Nanobody swaps at the surface of Immunity protein 22

The target is Immunity protein 22 from Flavobacteriaceae, and the sequence used here may be a single domain of it. The site is made mostly of helices and loops, with hydrophobic side chains lying beside several glutamates.

Target sequence: MNKFELYWRDLNIGSIVKTYFDMRDFGIISYKFDYLAEPSENKHLADFIKHSIRSSILIEEGDEEENAESAEIEEREFLDLINTTDWYLINEKGERKIILCPMFHEDDGITWMIDMKAAQS

Starting binder, a 119-residue nanobody (VHH): QVKLQESGGGLVQPGESLTLSCAVSVRSGIVFSLGWYRQAPGKQREMVASITGARFIQYLDSVKGRFTVSRDNTKNTVKLQMNSLKPEDTAIYYCNAIILRLSRFYPYWGQGTQVTVSS

Folding the sequences together gives this model.
């Protein structure tokens, strides 16, 4: 299953197409998804996506001092989007799977925290 | 820097109770998830209980109804109330924290506290 629809509550954020990405370095495996987000109809949600992209850029470019502090402060304004189970994926079979705190990247990438129970088993 | 300090382990009789506590000290970032794992001799480490965000709580099936995880967000403390303890609960219990910082997740582990339920 390589295609998902991303939702927050009743809002369809867009489509995600899983692409193969394998960085096997010292036992670390990362997921990378290309997502095709539609423009958000919710300003707070749109601002969160911008924040997430900005944060990803700050980490990758190493511009960490004052810009990182402002981004960390900004991050706390989105706790309602971070600390929630309202994000989920719907696969091609219509099956719903809750995901935790999706993170958005500059090159149409998306990552998310997997369910702790599913990660264990 | 993130520091985890567990407390509350010990030796008890079957049917007794223990409360584990873990104080989490975080300099930057958001404490996204707090939880407890355990590892018995000869077994893999397993998730016992976790709290993600304010309300996403999960338990290992064998401890449901006996164990209760709780979180004090003002002190970044997680507790595990363990009731009706059985010899099968004997293990080293580890506190786990997942810190969110700048859209990345960072796991941290405590050093563990021993829980022994005599047979």
């Amino acid at each position: 299953m390589n295609k998902f629809e991303l939702y927050w509550r009743d809002l369809n954020i867009g489509s995600i197409v899983k692409t193969y990405f394998d960085m096997r370095d010292f036992g670390i495996i990362s997921y990378k998804f290309d997502y095709l987000a539609e423009p958000s109809e919710n300003k707070h949600l749109a601002d969160f996506i911008k924040h997430s992209i900005r944060s990803s850029i700050l980490i990758e470019e190493g511009d960490e001092e004052e810009n990182a502090e402002s981004a960390e402060i900004e991050e706390r304004e989105f706790l309602d989007l971070i600390n929630t189970t309202d994000w989920y994926l719907i696969n091609e079979k219509g099956e719903r799977k809750i995901i935790l705190c999706p993170m958005f990247h500059e090159d149409d990438g998306i990552t998310w925290m997997i369910d702790m129970k599913a990660a264990q088993s | 820097q993130v520091k985890l300090q567990e407390s509350g382990g010990g030796l008890v009789q079957p049917g007794e109770s223990l409360t584990l506590s873990c104080a989490v000290s975080v300099r930057s970032g958001i404490v996204f998830s707090l939880g407890w794992y355990r590892q018995a001799p000869g077994k893999q480490r397993e998730m016992v209980a976790s709290i993600t965000g304010a309300r996403f709580i999960q338990y290992l099936d064998s401890v449901k109804g006996r164990f209760t995880v709780s979180r004090d967000n003002t002190k970044n403390t997680v507790k595990l109330q363990m009731n009706s303890l059985k010899p099968e609960d004997t293990a080293i219990y580890y506190c786990n924290a997942i810190i969110l910082r700048l859209s990345r997740f960072y796991p941290y582990w405590g050093q563990g506290t021993q829980v022994t339920v005599s047979s």

Every structure and outcome here is computed, with rankings based on predicted interface scores and not on measured affinity. Residues are numbered sequentially along each chain, not by an antibody scheme.

In the starting model, the binder's CDR3 lies against the target helices carrying Ile59 and Glu75, CDR1 meets target Arg76, Leu79 and Ile82, and CDR2 covers target Thr85 and Leu100. Each variant makes one swap in the binder, starting from the best design so far.

The swap p.Ser103Lys replaces a CDR3 serine that rests against target Met103 and makes a backbone hydrogen bond to target Glu75. The variant ranks lower than the starting design. It has no reliable modelled pose, so its contacts are unknown, but a long, charged side chain may be hard to accommodate beside the target methionine.

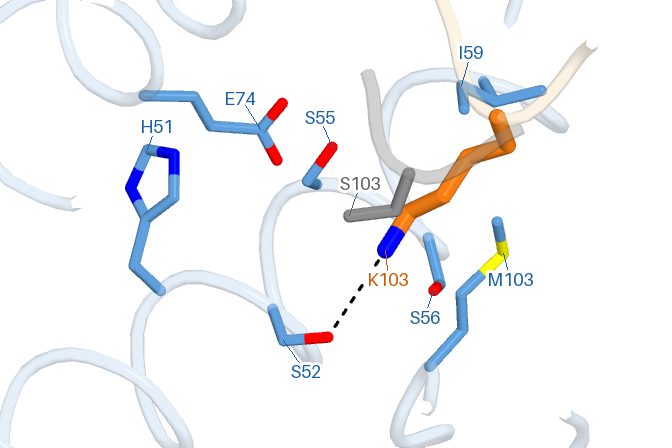
The swap p.Ser103Lys, with the old side chain in gray, the new one in orange and target residues, including Ser52, Ser55 and Met103, in blue. Throughout, dashed lines are the polar contacts of just the one model drawn; the description keeps to bonds found in a majority of the models.

Also in CDR3, p.Tyr106Ser removes a ring that only grazes target Ile59. The ranking is about the same. Serine finds no lasting partner, while binder Ile98 gains contact with target Met113. The ring seems to contribute little, and the starting design stays in place.

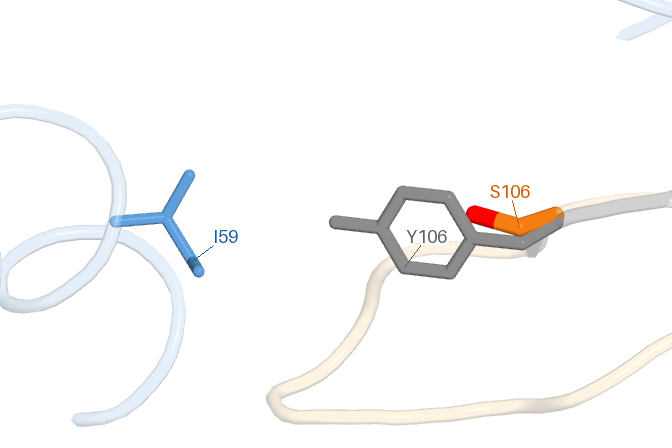
The swap p.Tyr106Ser beside target Ile59.

In CDR1, p.Gly29Ser adds a side chain to a residue whose backbone hydrogen-bonds to target Arg76. The predicted effect is neutral. That bond survives, binder Ser28 gains hydrogen bonds to target Glu72 and Arg76, and binder Arg101 pairs with target Glu64. Such polar contacts compete with water, which may be why they bring no clear benefit.

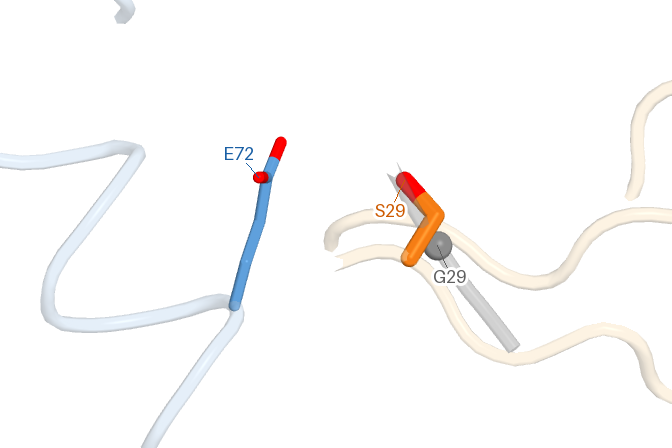
The swap p.Gly29Ser with target Glu72.

Binder Gly53 in CDR2 lies just within reach of target Asn83, and p.Gly53Asn gives it an amide side chain. This variant ranks about level with the start. The asparagine settles against Asn83, and the binder gains contacts with target Phe26, Ile28 and Thr84 while losing some packing on Arg76, Leu100 and Met116. The gains and losses may cancel.

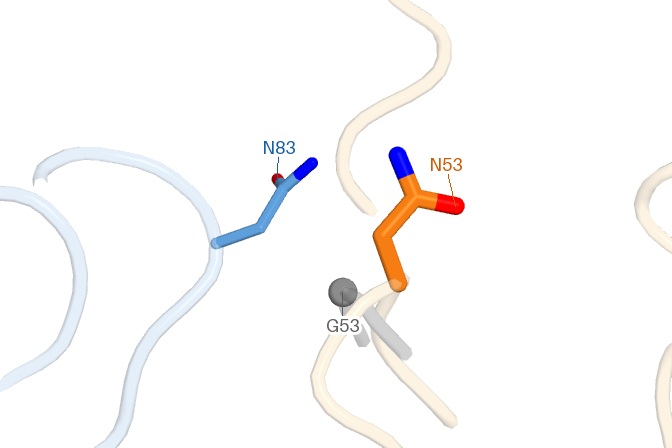
The swap p.Gly53Asn next to target Asn83.

With p.Phe105Val, a small branched side chain replaces the CDR3 ring that lies on target Cys101 and Met113. The result is inferior by the score. No dependable pose emerges, but a reasonable inference is that valine, though hydrophobic, is too short to cover the nonpolar patch that phenylalanine reaches.

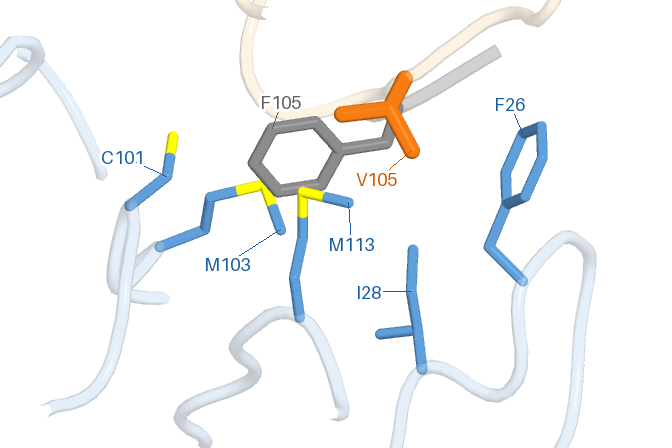
The swap p.Phe105Val among target Phe26, Ile28, Cys101, Met103 and Met113.

The swap p.Arg55Glu reverses the charge of a CDR2 residue that brushes target Thr84 and Thr85. The variant is predicted to bind more tightly and becomes the best design so far, so Glu55 is carried forward. The glutamate itself holds no steady contact. Its neighbour Ala54 now lies against target Asn83 and Thr84, while binder Thr52 leaves target Leu100 and binder Ile98 leaves target Met116. The loop may sit more comfortably, but the contacts do not clearly explain the gain.

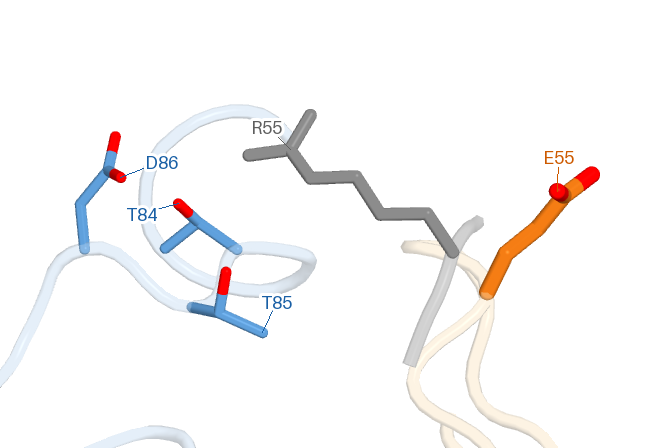
The swap p.Arg55Glu near target Thr84, Thr85 and Asp86.

In CDR3, p.Arg101Leu replaces an arginine that both leans on target Glu72 and forms a salt bridge with it. The predicted effect is negative. Leucine touches target Ala68 instead, and binder Leu102 also loses its contact with Glu72. A new salt bridge from binder Arg27 to target Glu65 apparently does not compensate, suggesting that this acidic stretch favors a positive charge at binder position 101.

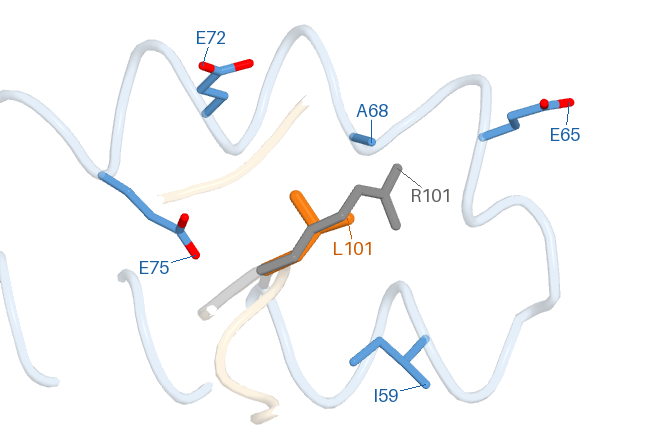
The swap p.Arg101Leu with target Glu65, Ala68, Glu72 and Glu75.

The swap p.Ser33Asn enlarges a CDR1 residue in marginal contact with target Met116. The score hardly moves. Asparagine touches the methionine just as lightly and nothing changes elsewhere, as might be expected when one small polar residue replaces another in a loose spot.

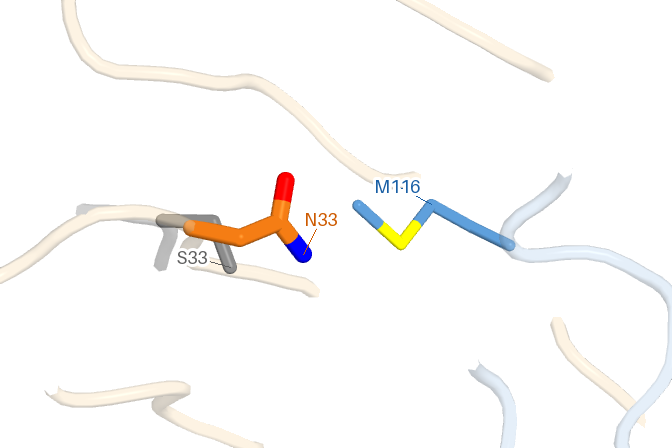
The swap p.Ser33Asn beside target Met116.

Back in CDR3, p.Arg101Lys exchanges the arginine paired with target Glu72 for a lysine. This variant ties, roughly, with the best design so far. Lysine keeps both the packing and the salt bridge, although binder Met47 loses hold of target Gln120. Set beside the leucine result, this suggests that the charge matters more than the exact shape of the group carrying it.

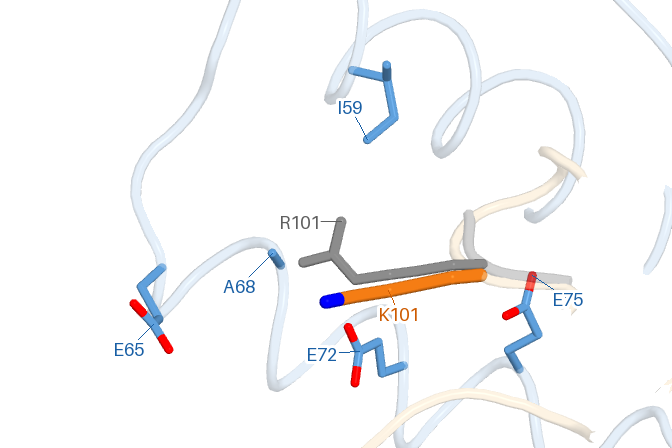
The swap p.Arg101Lys with target Glu65, Ala68, Glu72 and Glu75.

Binder Tyr59 in CDR2 makes a backbone hydrogen bond to target Lys117, and p.Tyr59Ser takes away its ring. The variant is predicted to bind more weakly. Serine has no stable target contact, binder Met47 parts from target Gln120, and binder Ala54 parts from target Asn83, though binder Thr52 regains target Leu100. Serine has the same backbone atoms, so the ring probably helps by holding this part of the nanobody in position.

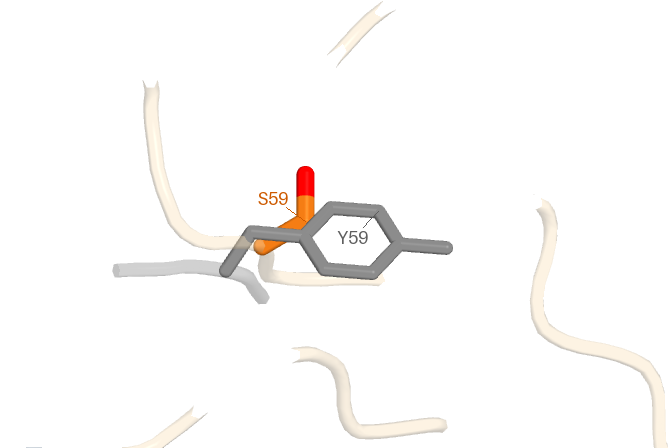
The swap p.Tyr59Ser, with no target residue near enough to be drawn.

The swap p.Ser33Leu puts a hydrophobic side chain where the CDR1 serine skims target Met116. It leaves the ranking essentially unchanged. Leucine does pack against the methionine, but binder Ile30 loses contact with target Glu75, so any local gain may be small or offset.

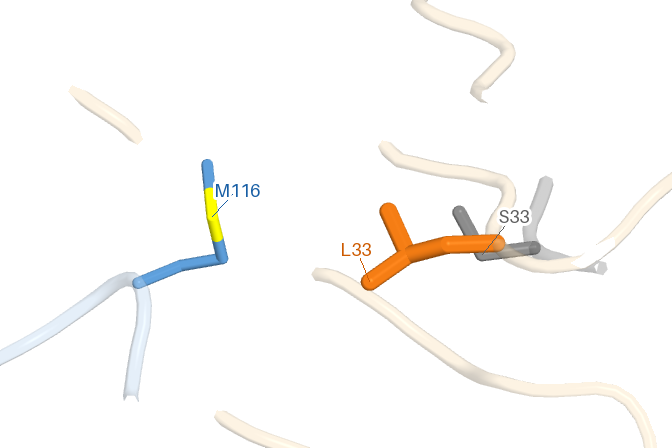
The swap p.Ser33Leu next to target Met116.

One position earlier, p.Phe32Tyr adds a hydroxyl to the ring that sits on target Ile82, Cys101 and Met113. The variant is neither superior nor inferior by the score. Tyrosine keeps Ile82 and Cys101 but not Met113. Elsewhere, binder Ile98 regains target Met116, while contacts with target Phe26 and Gln120 are lost. The retained aromatic ring seems to do much the same job.

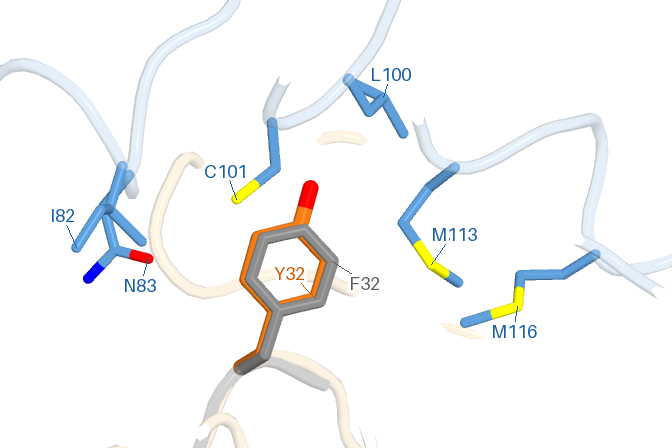
The swap p.Phe32Tyr among target Ile82, Cys101, Met113 and Met116.

In CDR1, p.Ser28Met lengthens a residue that scarcely reaches target Glu72. The variant ranks higher, and Met28 joins Glu55 in the best design so far. The pose shifts, with methionine lying across target Asn67, Ala68 and Ala71. Binder Arg101 trades target Glu72 for Glu60, binder Ile30 meets target Glu74, and binder Phe32 meets target Leu100. A flexible nonpolar chain plausibly suits the alanines on this helix, although its own packing cannot be separated from the wider rearrangement.

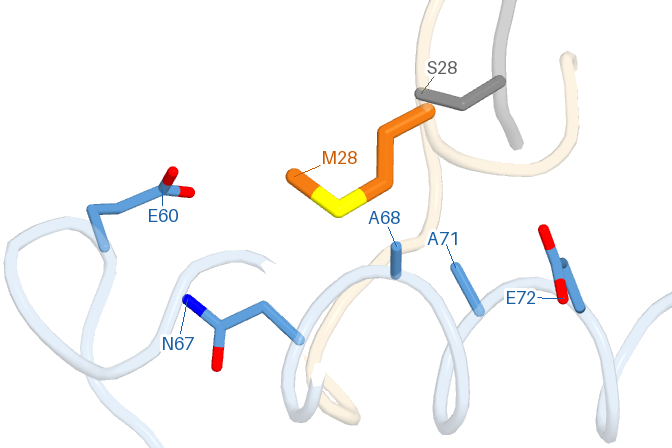
The swap p.Ser28Met with target Asn67, Ala68, Ala71 and Glu72.

In this pose, binder Leu102 in CDR3 nestles against target Leu58, Ile59 and Asn67, and p.Leu102Phe makes it aromatic. The predicted effect is strongly negative. The binder can no longer be placed with confidence, so any explanation is tentative, but the space between the helices may fit a leucine and not a broad, rigid ring.

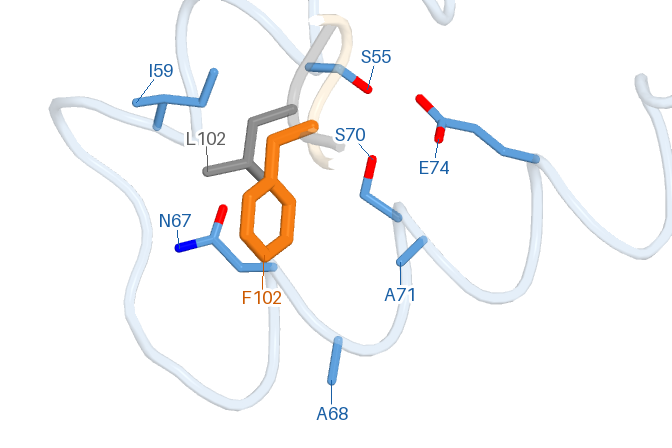
The swap p.Leu102Phe among target Ser55, Ile59, Asn67 and Ala71.

The swap p.Ser103Met replaces a CDR3 serine that now hydrogen-bonds to target Ser52 and His105 and touches target Ser55, Ser56 and Met103. The variant is superior by the score and becomes the best design so far, keeping Met28 and Glu55. The new methionine reaches target Phe48, His51, Ser52, Ser55, Ile82 and Met103, and its backbone bonds to target Glu75. The pose shifts again: binder Phe32 and Ser50 meet target Met116, binder Tyr37 bonds to target Gln120, and binder Met28 leaves target Asn67 and Ala71. Filling a partly hydrophobic pocket probably outweighs the serine's lost hydrogen bonds. Lysine, tried on the starting design, offers similar length but would bring a charge into that pocket.

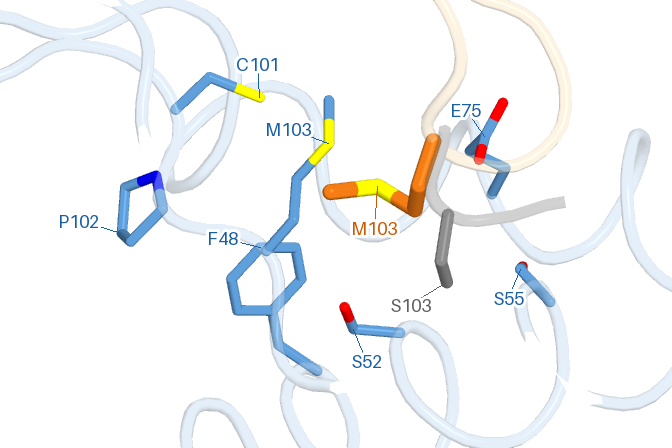
The swap p.Ser103Met with the target's Phe48, Ser52, Ser55, Glu75 and Met103.

Binder Ser33 now rests against target Met116, and p.Ser33Gln gives it a longer polar side chain. There is no appreciable change in rank. Glutamine keeps that contact, while binder Met47, Ser50 and Trp109 lose theirs with target Lys117, Met116 and Gln120, respectively. Like asparagine and leucine before it, glutamine points to a tolerant position.

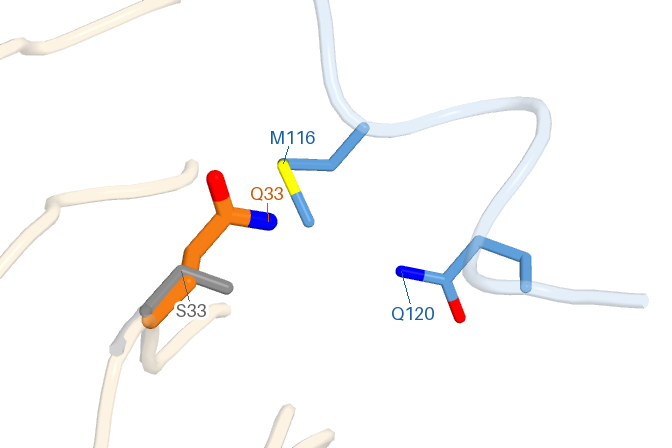
The swap p.Ser33Gln near target Met116 and Gln120.

In CDR2, p.Gly53Ile replaces a glycine that by now makes a backbone hydrogen bond to target Asn83. This variant ranks far lower. The bond disappears, and isoleucine only brushes target Leu79 and Asn83. Binder Phe32 and Thr52 pick up Asn83, but Phe32 loses target Cys101 and binder Ile30 loses Leu79. Asparagine is tolerated here in the starting design, so the trouble may be isoleucine's branching close to the backbone, or a closer fit of the loop in the current pose.

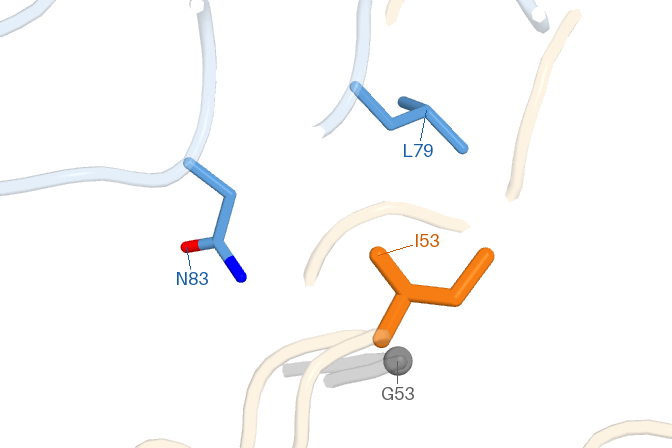
The swap p.Gly53Ile near target Leu79 and Asn83, with the old binder laid onto the new pose.

The swap p.Leu102Lys changes the CDR3 leucine that currently contacts target Ser55, Ala68, Ala71 and Glu72, with a backbone bond to target Glu75. Weaker binding is predicted. Lysine keeps the backbone bond and forms a salt bridge with target Glu64, but the leucine's packing is gone. Binder Arg101 also loses its bridge to Glu72, and binder Met103 loses target Ile82. The new charge pair seems a poor exchange for a snug nonpolar fit.

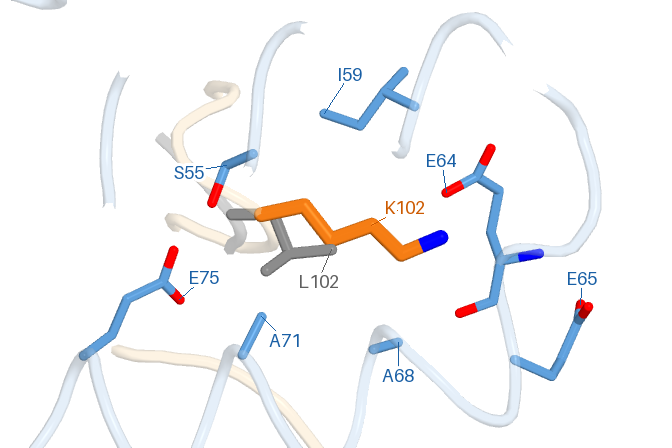
The swap p.Leu102Lys with target Ser55, Glu64, Ala68, Ala71 and Glu75.

With p.Phe32Ile, a branched aliphatic side chain replaces the CDR1 ring spanning target Ile82, Cys101 and Met116. The variant is markedly inferior by the score. Isoleucine touches target Ile82 and Asn83 but reaches neither Cys101 nor Met116. Binder Tyr37 and Asn96 lose their hydrogen bonds to target Gln120, and binder Phe105 leaves target Ala119. Given that tyrosine is tolerated, the position appears to need the reach and flat face of a ring.

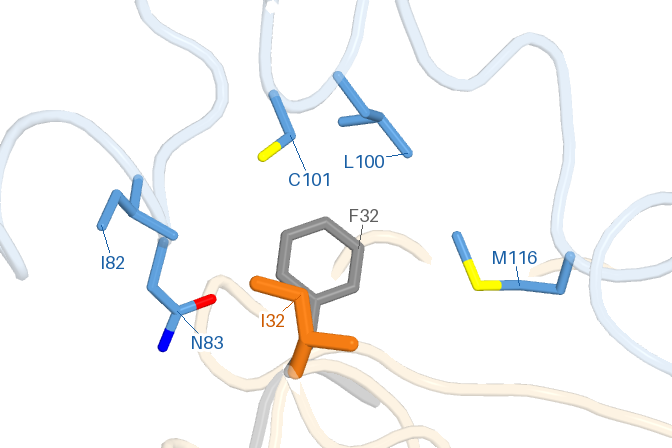
The swap p.Phe32Ile among target Ile82, Asn83, Cys101 and Met116.

The best design overall is p.Ser28Met + p.Arg55Glu + p.Ser103Met. It ranks far higher than the start, and its interface is predicted with confidence.

Final sequence: QVKLQESGGGLVQPGESLTLSCAVSVRMGIVFSLGWYRQAPGKQREMVASITGAEFIQYLDSVKGRFTVSRDNTKNTVKLQMNSLKPEDTAIYYCNAIILRLMRFYPYWGQGTQVTVSS

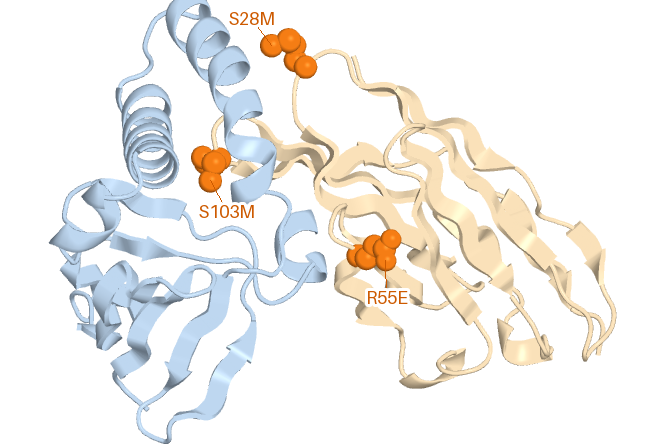
The whole final complex, with the target in pale blue, the binder in pale orange and the side chains changed by p.Ser28Met + p.Arg55Glu + p.Ser103Met as orange spheres.

Against this target, the predictions favor an interface carried by well-fitted hydrophobic side chains in CDR3 and CDR1. On the binder, that means methionine at 103 for the pocket lined by target Phe48, Ile82 and Met103, leucine at 102 against the helices, and aromatic rings at 32 and 105 around target Cys101. Binder position 101 does best with a positive charge, either arginine or lysine, facing the target's glutamates. Methionine at binder position 28 is also favored, though its partners vary with the pose and it ends up on target Glu72. In CDR2, the predictions support keeping Gly53 and Tyr59, and they prefer glutamate to arginine at 55 for reasons the contacts leave open.

The predictions disfavor lysine at binder positions 102 and 103, phenylalanine at 102, leucine at 101, isoleucine at 53, and smaller side chains in place of the rings at 32, 59 and 105. The swaps tried at binder positions 29, 33 and 106 make little difference, even when they add contacts to the model.